The starting design is an 87-residue minibinder that rests two helices and a loop against bacterial NrdH-redoxin.

Target sequence: MSEGSIVLYTSRPCGQCDKVRELLDSWEVVYEERMLSEDPGYLKTLQEAGIYGTPVTFIGDDRVLGVQENKLKKKVGA

Starting binder: GLEKEYRKVAEEALKVAEKYEKELPKSAQFADIYDDVKDVLDAKEVTKKALRLLMDDIASMENAIHGPYEKAMKKFIKELLDILKNN

The two are predicted to dock like this:
């Protein structure tokens, strides 16, 4: 059970998802990746939140849509 | 300093967000940007760095807008960037 969990939703193909992985990896952030093709519930969860694309990074109750490098860095504490 | 000038820029950005609020109320991307602009204004001091970081993040999304609000979101983003770039 991870405290302050970070969850990254992704799809394929997705160049922006690659960018976020690179950023999180470079900052040595531990995260769980959820690929939309692996579970139809993932897409439903995003759409119910009004989110219509990937990547999306959840940090606890917060979220960062897309790459938004500066916002992401701030929210993950890097 | 130039704090009053930077605050005026952030206030103009908020006015643009308010203009689009009724058109984009269910867009998570809009809501997040709206809150980010408010957070800059809610800071004790509005700095050039804060405006630049906001502009950079918004610009990163300009060509990546998707979903049912794509057209309105692109217009919103373009108007915001015009304001932030003129600082």
């Amino acid at each position: 059970m991870s405290e302050g969990s970070i969850v990254l939703y992704t799809s394929r193909p997705c160049g922006q998802c690659d960018k976020v992985r690179e950023l999180l990896d470079s900052w040595e952030v531990v995260y769980e990746e959820r690929m939309l093709s692996e579970d139809p519930g993932y897409l439903k969860t995003l759409q119910e939140a009004g989110i219509y694309g990937t990547p999306v990074t959840f940090i606890g109750d917060d979220r960062v849509l897309g790459v938004q490098e500066n916002k992401l860095k701030k929210k993950v504490g890097a | 300093g130039l704090e009053k000038e930077y605050r005026k820029v952030a206030e103009e950005a908020l006015k643009v967000a308010e203009k689009y609020e009724k058109e984009l109320p269910k867009s998570a991307q809009f809501a997040d940007i709206y809150d980010d602009v408010k957070d800059v204004l809610d800071a004790k001091e509005v700095t050039k760095k804060a405006l630049r970081l906001l502009m950079d993040d918004i610009a990163s999304m300009e060509n990546a807008i998707h979903g049912p609000y794509e057209k309105a979101m692109k217009k919103f983003i373009k108007e915001l960037l015009d304001i932030l770039k003129n600082n």

On binder helix 2, Ala28 shares a backbone hydrogen bond with target Gly50, Gln29 lies against target Leu65, and Asp32 and Asp36 form salt bridges with target Arg63 and Lys71, respectively. On helix 3, Leu53, Asp57 and Met61 meet the target's Gln68–Lys71 stretch, while the loop's Pro68 touches target Tyr52. All structures and binding effects here are inferred by computation, not measured.

## Step 1

Q: What do the binder edits Asp36→Asn and Asp56→Ser do?

A: Predicted affinity falls. Asn36 lacks the charge that pairs with target Lys71, whereas Asp56 only grazes target Asn70. The lost salt bridge is the likelier cause, though the variant cannot be placed reliably.

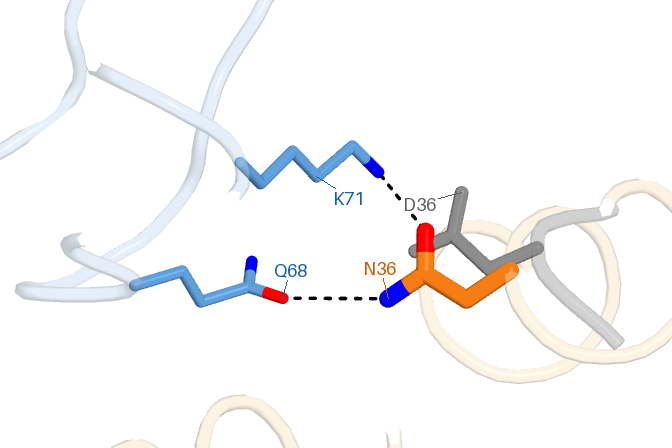
Asp36→Asn near target Gln68 and Lys71, with the old side chain gray, the new one orange and target residues blue. These views use one predicted model apiece and draw its polar contacts as dashes; the discussion ignores those that don't recur across predictions.

## Step 2

Q: How do Lys26→Tyr and Asp57→Ser fare?

A: Computed binding drops sharply, leaving no dependable pose. Loop residue Lys26 hardly reaches target Gly50, but Asp57 hydrogen-bonds to the backbone of target Glu69, Asn70 and Lys71. A carboxylate suits the exposed amides at a helix's start, and short, neutral serine probably cannot replace it.

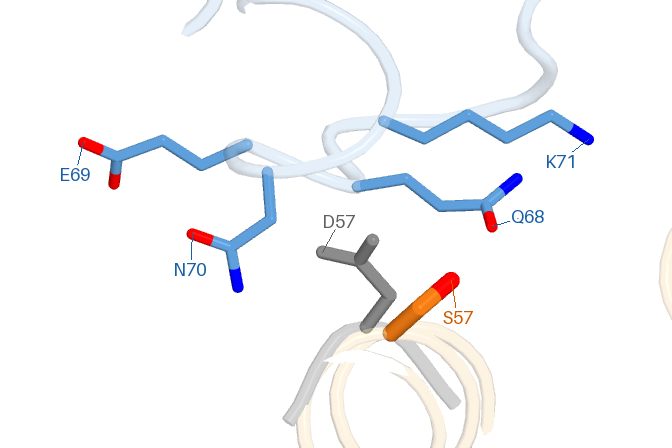
Asp57→Ser overlaid on the earlier pose, beside target Gln68–Lys71.

## Step 3

Q: What follows from Asp36→Lys alone?

A: Predicted binding is greatly reduced. The geometry is uncertain, but a positive side chain plausibly repels target Lys71, which aspartate attracts.

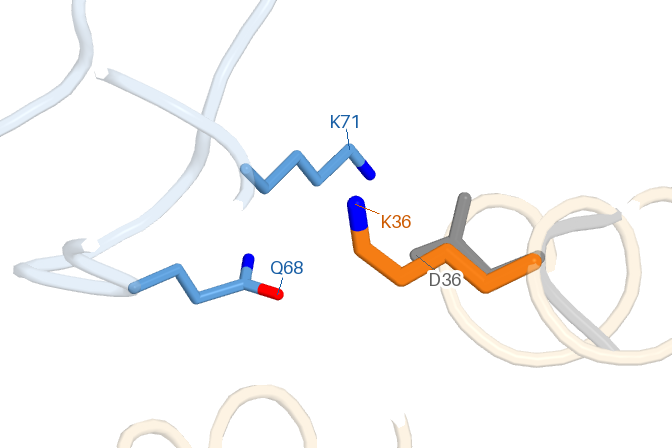
Asp36→Lys overlaid on the earlier pose, near target Gln68 and Lys71.

## Step 4

Q: What about Asp32→Ala with Leu53→Phe?

A: The pair is predicted to weaken binding severely. Alanine cannot form the salt bridge to target Arg63, and phenylalanine adds bulk beside target Asn70. Either could be responsible, and no trustworthy pose emerges.

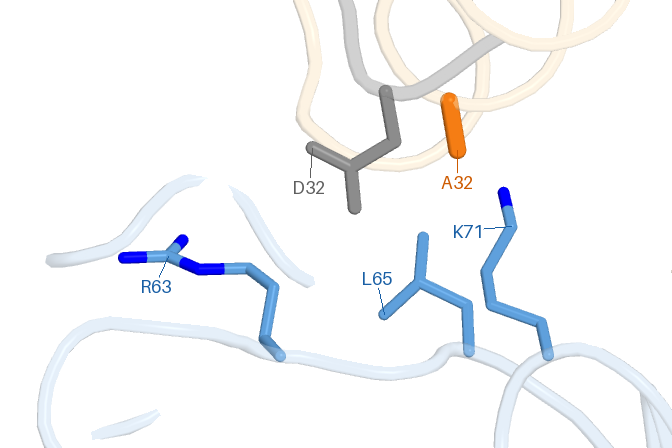
Asp32→Ala with target Arg63, Leu65 and Lys71.

## Step 5

Q: How do Asp36→His and Asp57→Ser act together?

A: Predicted affinity falls steeply, and the binder's placement is unclear. Both edits remove acids that engage target Lys71 or its neighbours, probably loosening the hold on that helix.

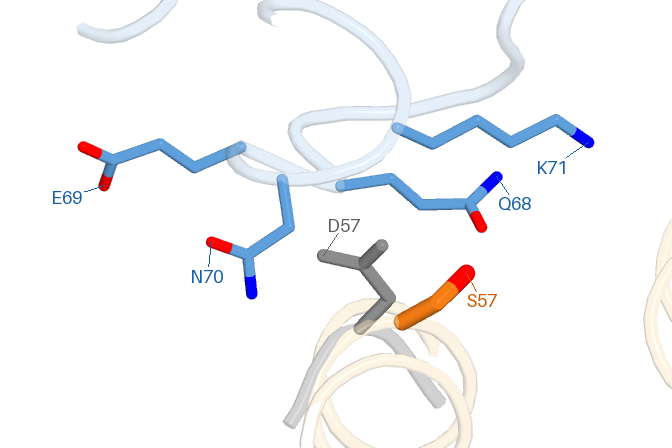
Asp57→Ser superimposed on the earlier pose, with target Gln68–Lys71.

## Step 6

Q: What does the charge reversal Lys44→Glu do?

A: Predicted binding is essentially unchanged. Neither side chain at this loop position keeps in contact with the target. The starting design remains the running best.

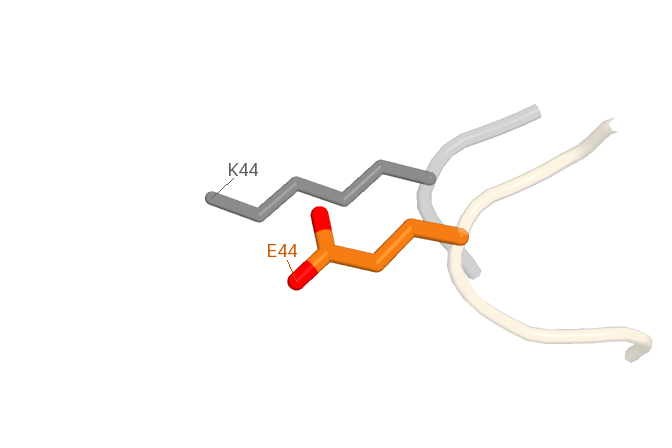
Lys44→Glu, with no target residue near enough to draw.

## Step 7

Q: What happens with Ala64→Tyr, in the loop after helix 3?

A: Predicted affinity rises markedly, making this the running best. Alanine only brushes target Gln16. Tyrosine lies against target Gly53, Thr54, Leu65 and Gly66 and hydrogen-bonds to the backbone of target Gly53 and Pro55, apparently filling vacant space. Binder Met61 and Tyr69 also gain contact with target Leu65 and Tyr52, respectively.

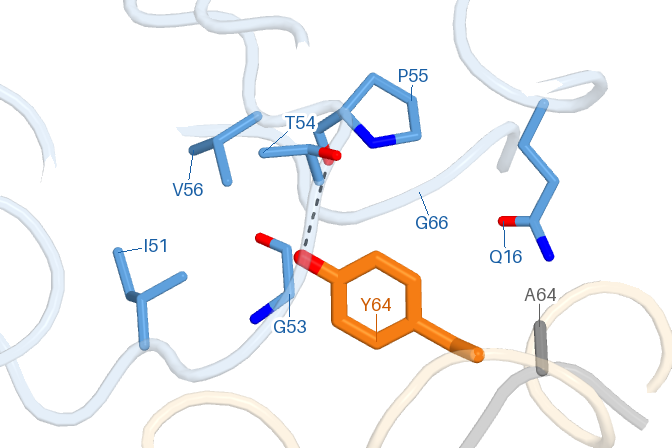
Ala64→Tyr among target Gln16, Gly53, Thr54, Pro55 and Gly66.

## Step 8

Q: Where do Asp57→Thr and Tyr64→Thr lead?

A: Computed binding goes far down, with no reliable pose. Threonine offers neither the charge suited to the target's Glu69–Lys71 backbone nor tyrosine's reach toward target Gly53, so both losses may contribute.

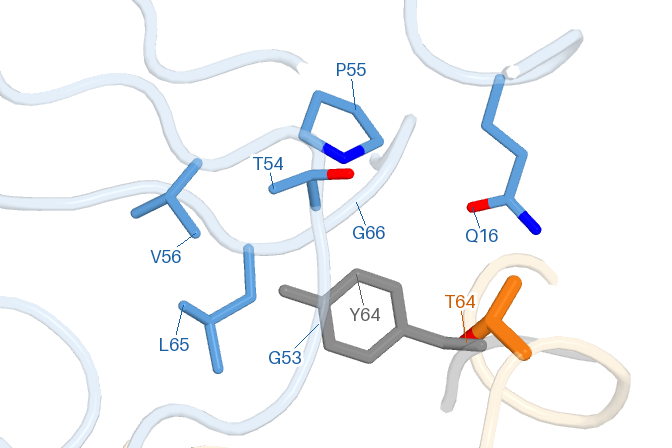
Tyr64→Thr overlaid on the earlier pose, near target Gly53, Pro55 and Leu65.

## Step 9

Q: What is the effect of Ala28→Arg and Gly67→Arg?

A: Predicted binding is much reduced. Ala28 sits against target Gly50, where arginine may be too large. Gly67 only skims target Tyr52 but may help shape the binder's loop. Without a credible pose, both explanations are tentative.

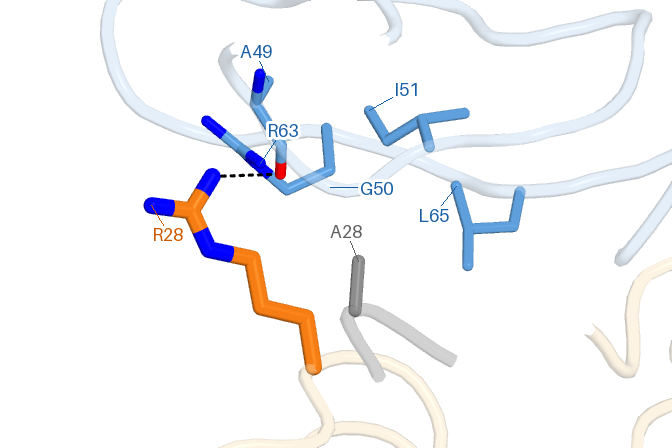
Ala28→Arg beside target Ala49, Gly50 and Ile51.

## Step 10

Q: How does Asp36→Asn fare alongside Leu53→Asp?

A: Predicted affinity falls. Asn36 trades a salt bridge for hydrogen bonds to target Gln68 and Lys71, while Asp53 still touches target Asn70. Binder Asp32 switches from target Arg63 to Lys71, Ala28 loses its backbone bond, and Gln29 leaves target Leu65, suggesting that helix 2 shifts.

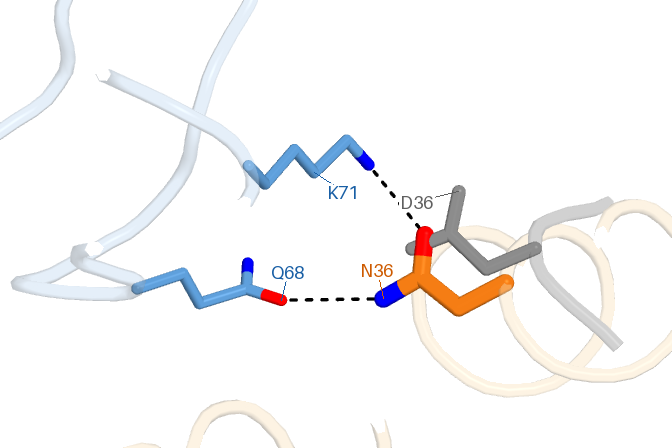
Asp36→Asn with target Gln68 and Lys71.

## Step 11

Q: What comes of Ala28→Gln with Asp32→Glu?

A: They are predicted to weaken binding greatly. Glu32 pairs with both target Arg63 and Lys71, but Gln28 rests on target Ile51 without the bond to target Gly50, and binder Tyr69 leaves target Tyr52. The added salt bridge seemingly cannot offset these losses.

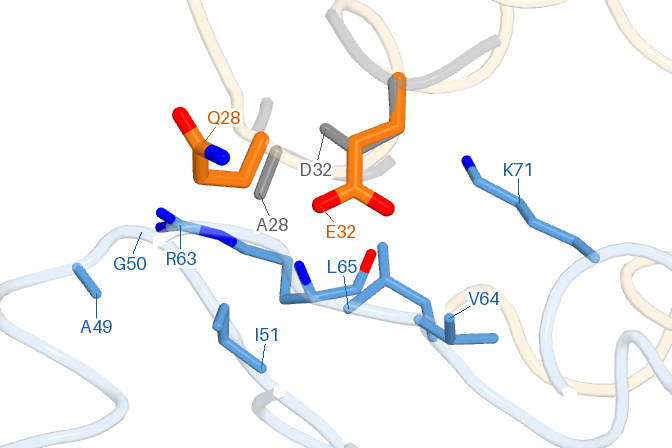
Ala28→Gln and Asp32→Glu near target Gly50, Ile51, Arg63 and Lys71.

## Step 12

Q: What do Leu53→Glu and Ile65→Asn do?

A: Predicted binding is improved, and both edits enter the running best. Glu53 stays against target Asn70 and adds a salt bridge to target Lys74. In the loop, Ile65 scarcely meets target Tyr52, whereas Asn65 presses against it and hydrogen-bonds to its backbone. Either polar contact could explain the gain.

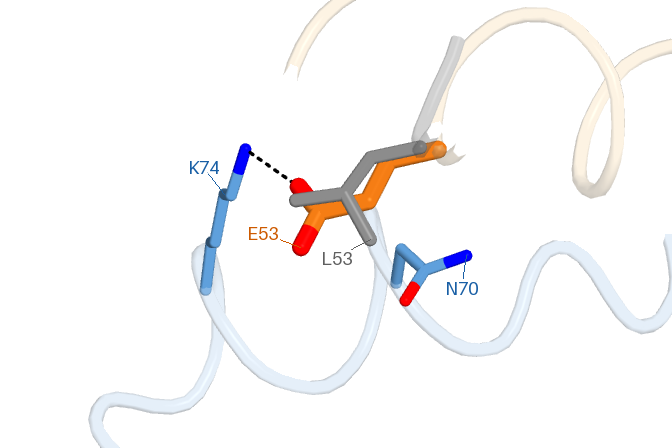
Leu53→Glu with target Asn70 and Lys74.

## Step 13

Q: What does Asp57→Ser do by itself?

A: Computed binding goes down. Serine hydrogen-bonds to target Gln68 but gives up the bonds to target Glu69–Lys71, and binder Asp36 and Glu53 lose packing nearby. This supports a helix-capping role for Asp57.

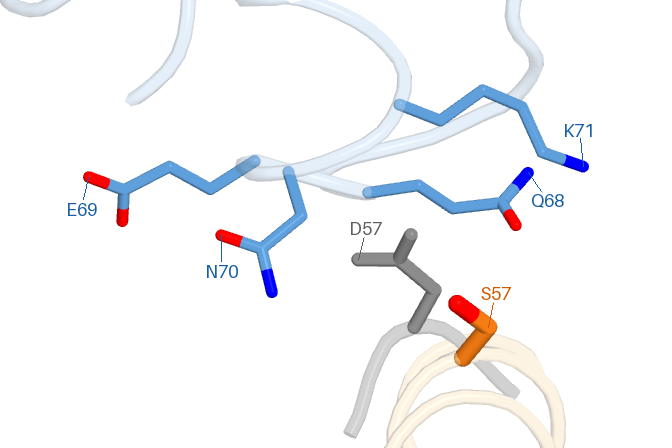
Asp57→Ser beside target Gln68–Lys71.

## Step 14

Q: How does Tyr64→Thr fare alone?

A: Predicted affinity falls sharply. Threonine merely grazes target Gln16, losing tyrosine's packing and its bonds to target Gly53 and Pro55. It appears too short for this site.

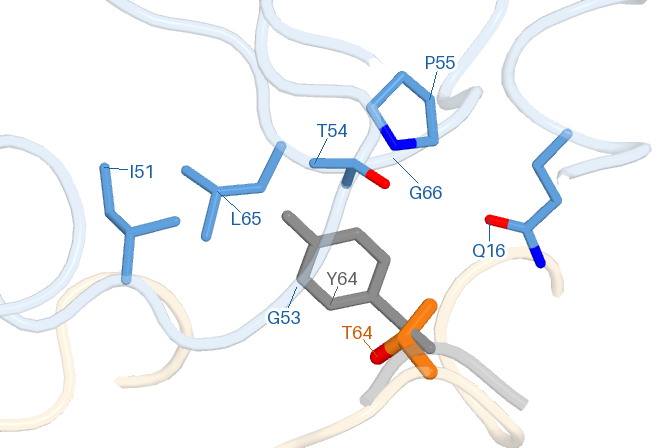
Tyr64→Thr among target Gln16, Gly53, Pro55 and Leu65.

## Step 15

Q: What about Met61→Thr with Tyr64→Leu?

A: Computed binding holds about level, so the running best stays. Thr61 retains only target Gln68, and Leu64 lacks tyrosine's hydrogen bonds but still covers target Leu65 and Gly66. Binder Ser60 gains a bond to the target's Gln68 backbone, and Asp32 adds packing against target Arg63. These contacts and leucine's hydrophobic bulk may compensate.

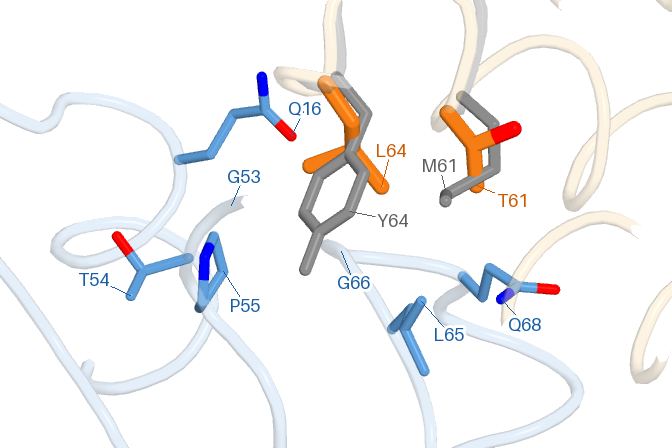
Tyr64→Leu and Met61→Thr near target Leu65, Gly66 and Gln68.

## Step 16

Q: What follows from Gln29→Ala and Glu53→Asp?

A: The pair is predicted to strengthen binding and joins the running best. Ala29 nearly loses touch with target Leu65, and Asp53 keeps target Asn70 but drops the bridge to target Lys74. Binder Ser60 gains a bond to the target's Val67 backbone, yet the contacts do not clearly explain the result.

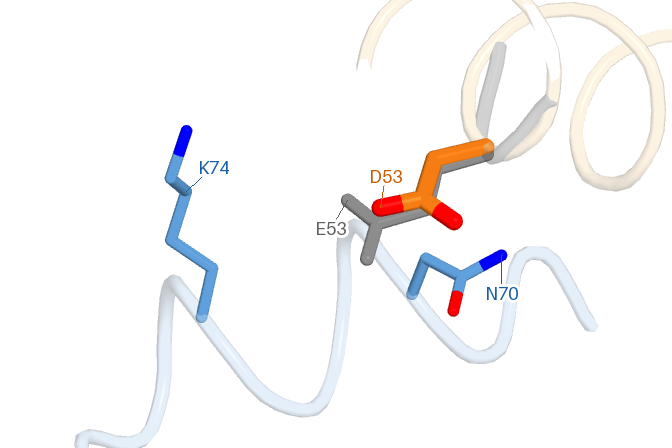
Glu53→Asp with target Asn70 and Lys74.

## Step 17

Q: What happens with Glu62→Leu and Asn65→Asp?

A: Predicted affinity barely moves, and neither edit is kept. Position 62, on helix 3, has no lasting target contact either way. Asp65 stays against target Tyr52 without the hydrogen bond, suggesting that bond is dispensable.

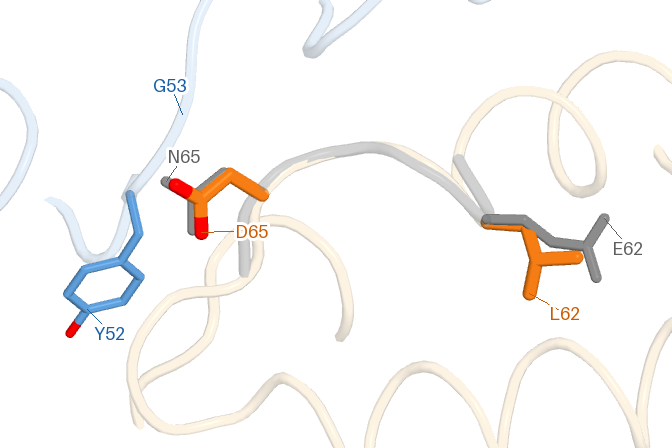
Asn65→Asp and Glu62→Leu, with target Tyr52 and Gly53.

## Step 18

Q: What is the effect of Asp57→His?

A: Predicted binding is heavily reduced. Histidine contacts and hydrogen-bonds to target Gln68 but abandons target Glu69–Lys71, and binder Ala28, Asp36 and Asp53 lose their previous packing. New contacts from Ala28 and Ser60 apparently cannot replace the helix cap.

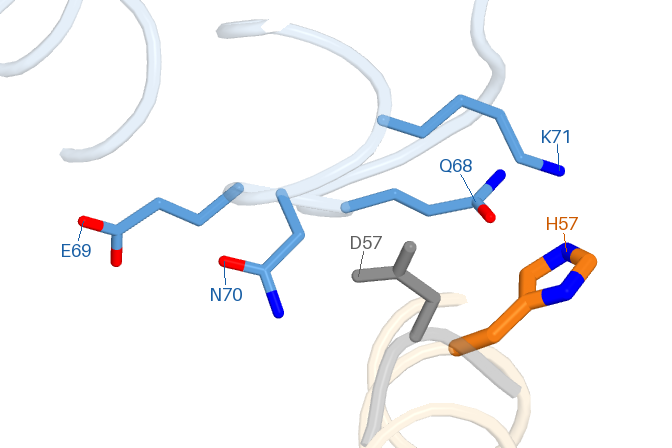
Asp57→His beside target Gln68–Lys71.

## What the predictions favor

The best design overall comes from step 16. It carries Gln29→Ala, Leu53→Asp, Ala64→Tyr and Ile65→Asn, with predicted binding far better than the start's.

Final binder: GLEKEYRKVAEEALKVAEKYEKELPKSAAFADIYDDVKDVLDAKEVTKKALRDLMDDIASMENYNHGPYEKAMKKFIKELLDILKNN

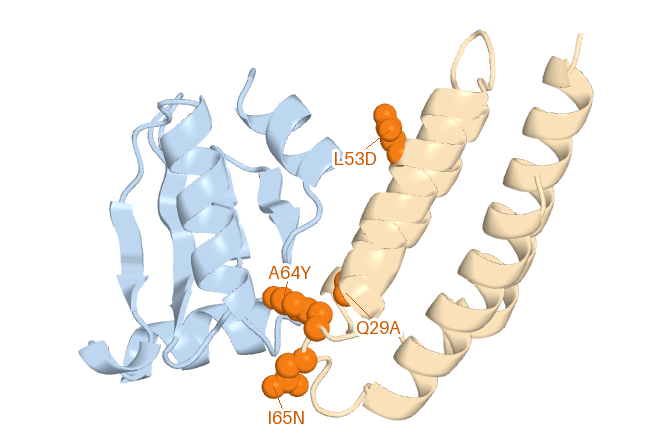
The final complex, with the target pale blue, the binder pale orange and side chains changed from the start as orange spheres.

The predictions favor two main anchors on the binder: Asp57 against the target's Glu69–Lys71 backbone, and a large side chain at 64 against target Leu65 and Gly66. Tyrosine is best supported there, though leucine matches it when paired with Thr61. On helix 2, they favor Asp36 facing target Lys71 and, on evidence from paired edits only, Asp32 facing target Arg63 and a small Ala28 beside target Gly50. An acid at 53, Asn or Asp at 65 and Ala at 29 also fit, although their separate contributions are unresolved.

The changes to avoid are replacing Asp57, neutralizing or reversing the charge at 36, shrinking 64 to alanine or threonine and, probably, adding bulk at 28.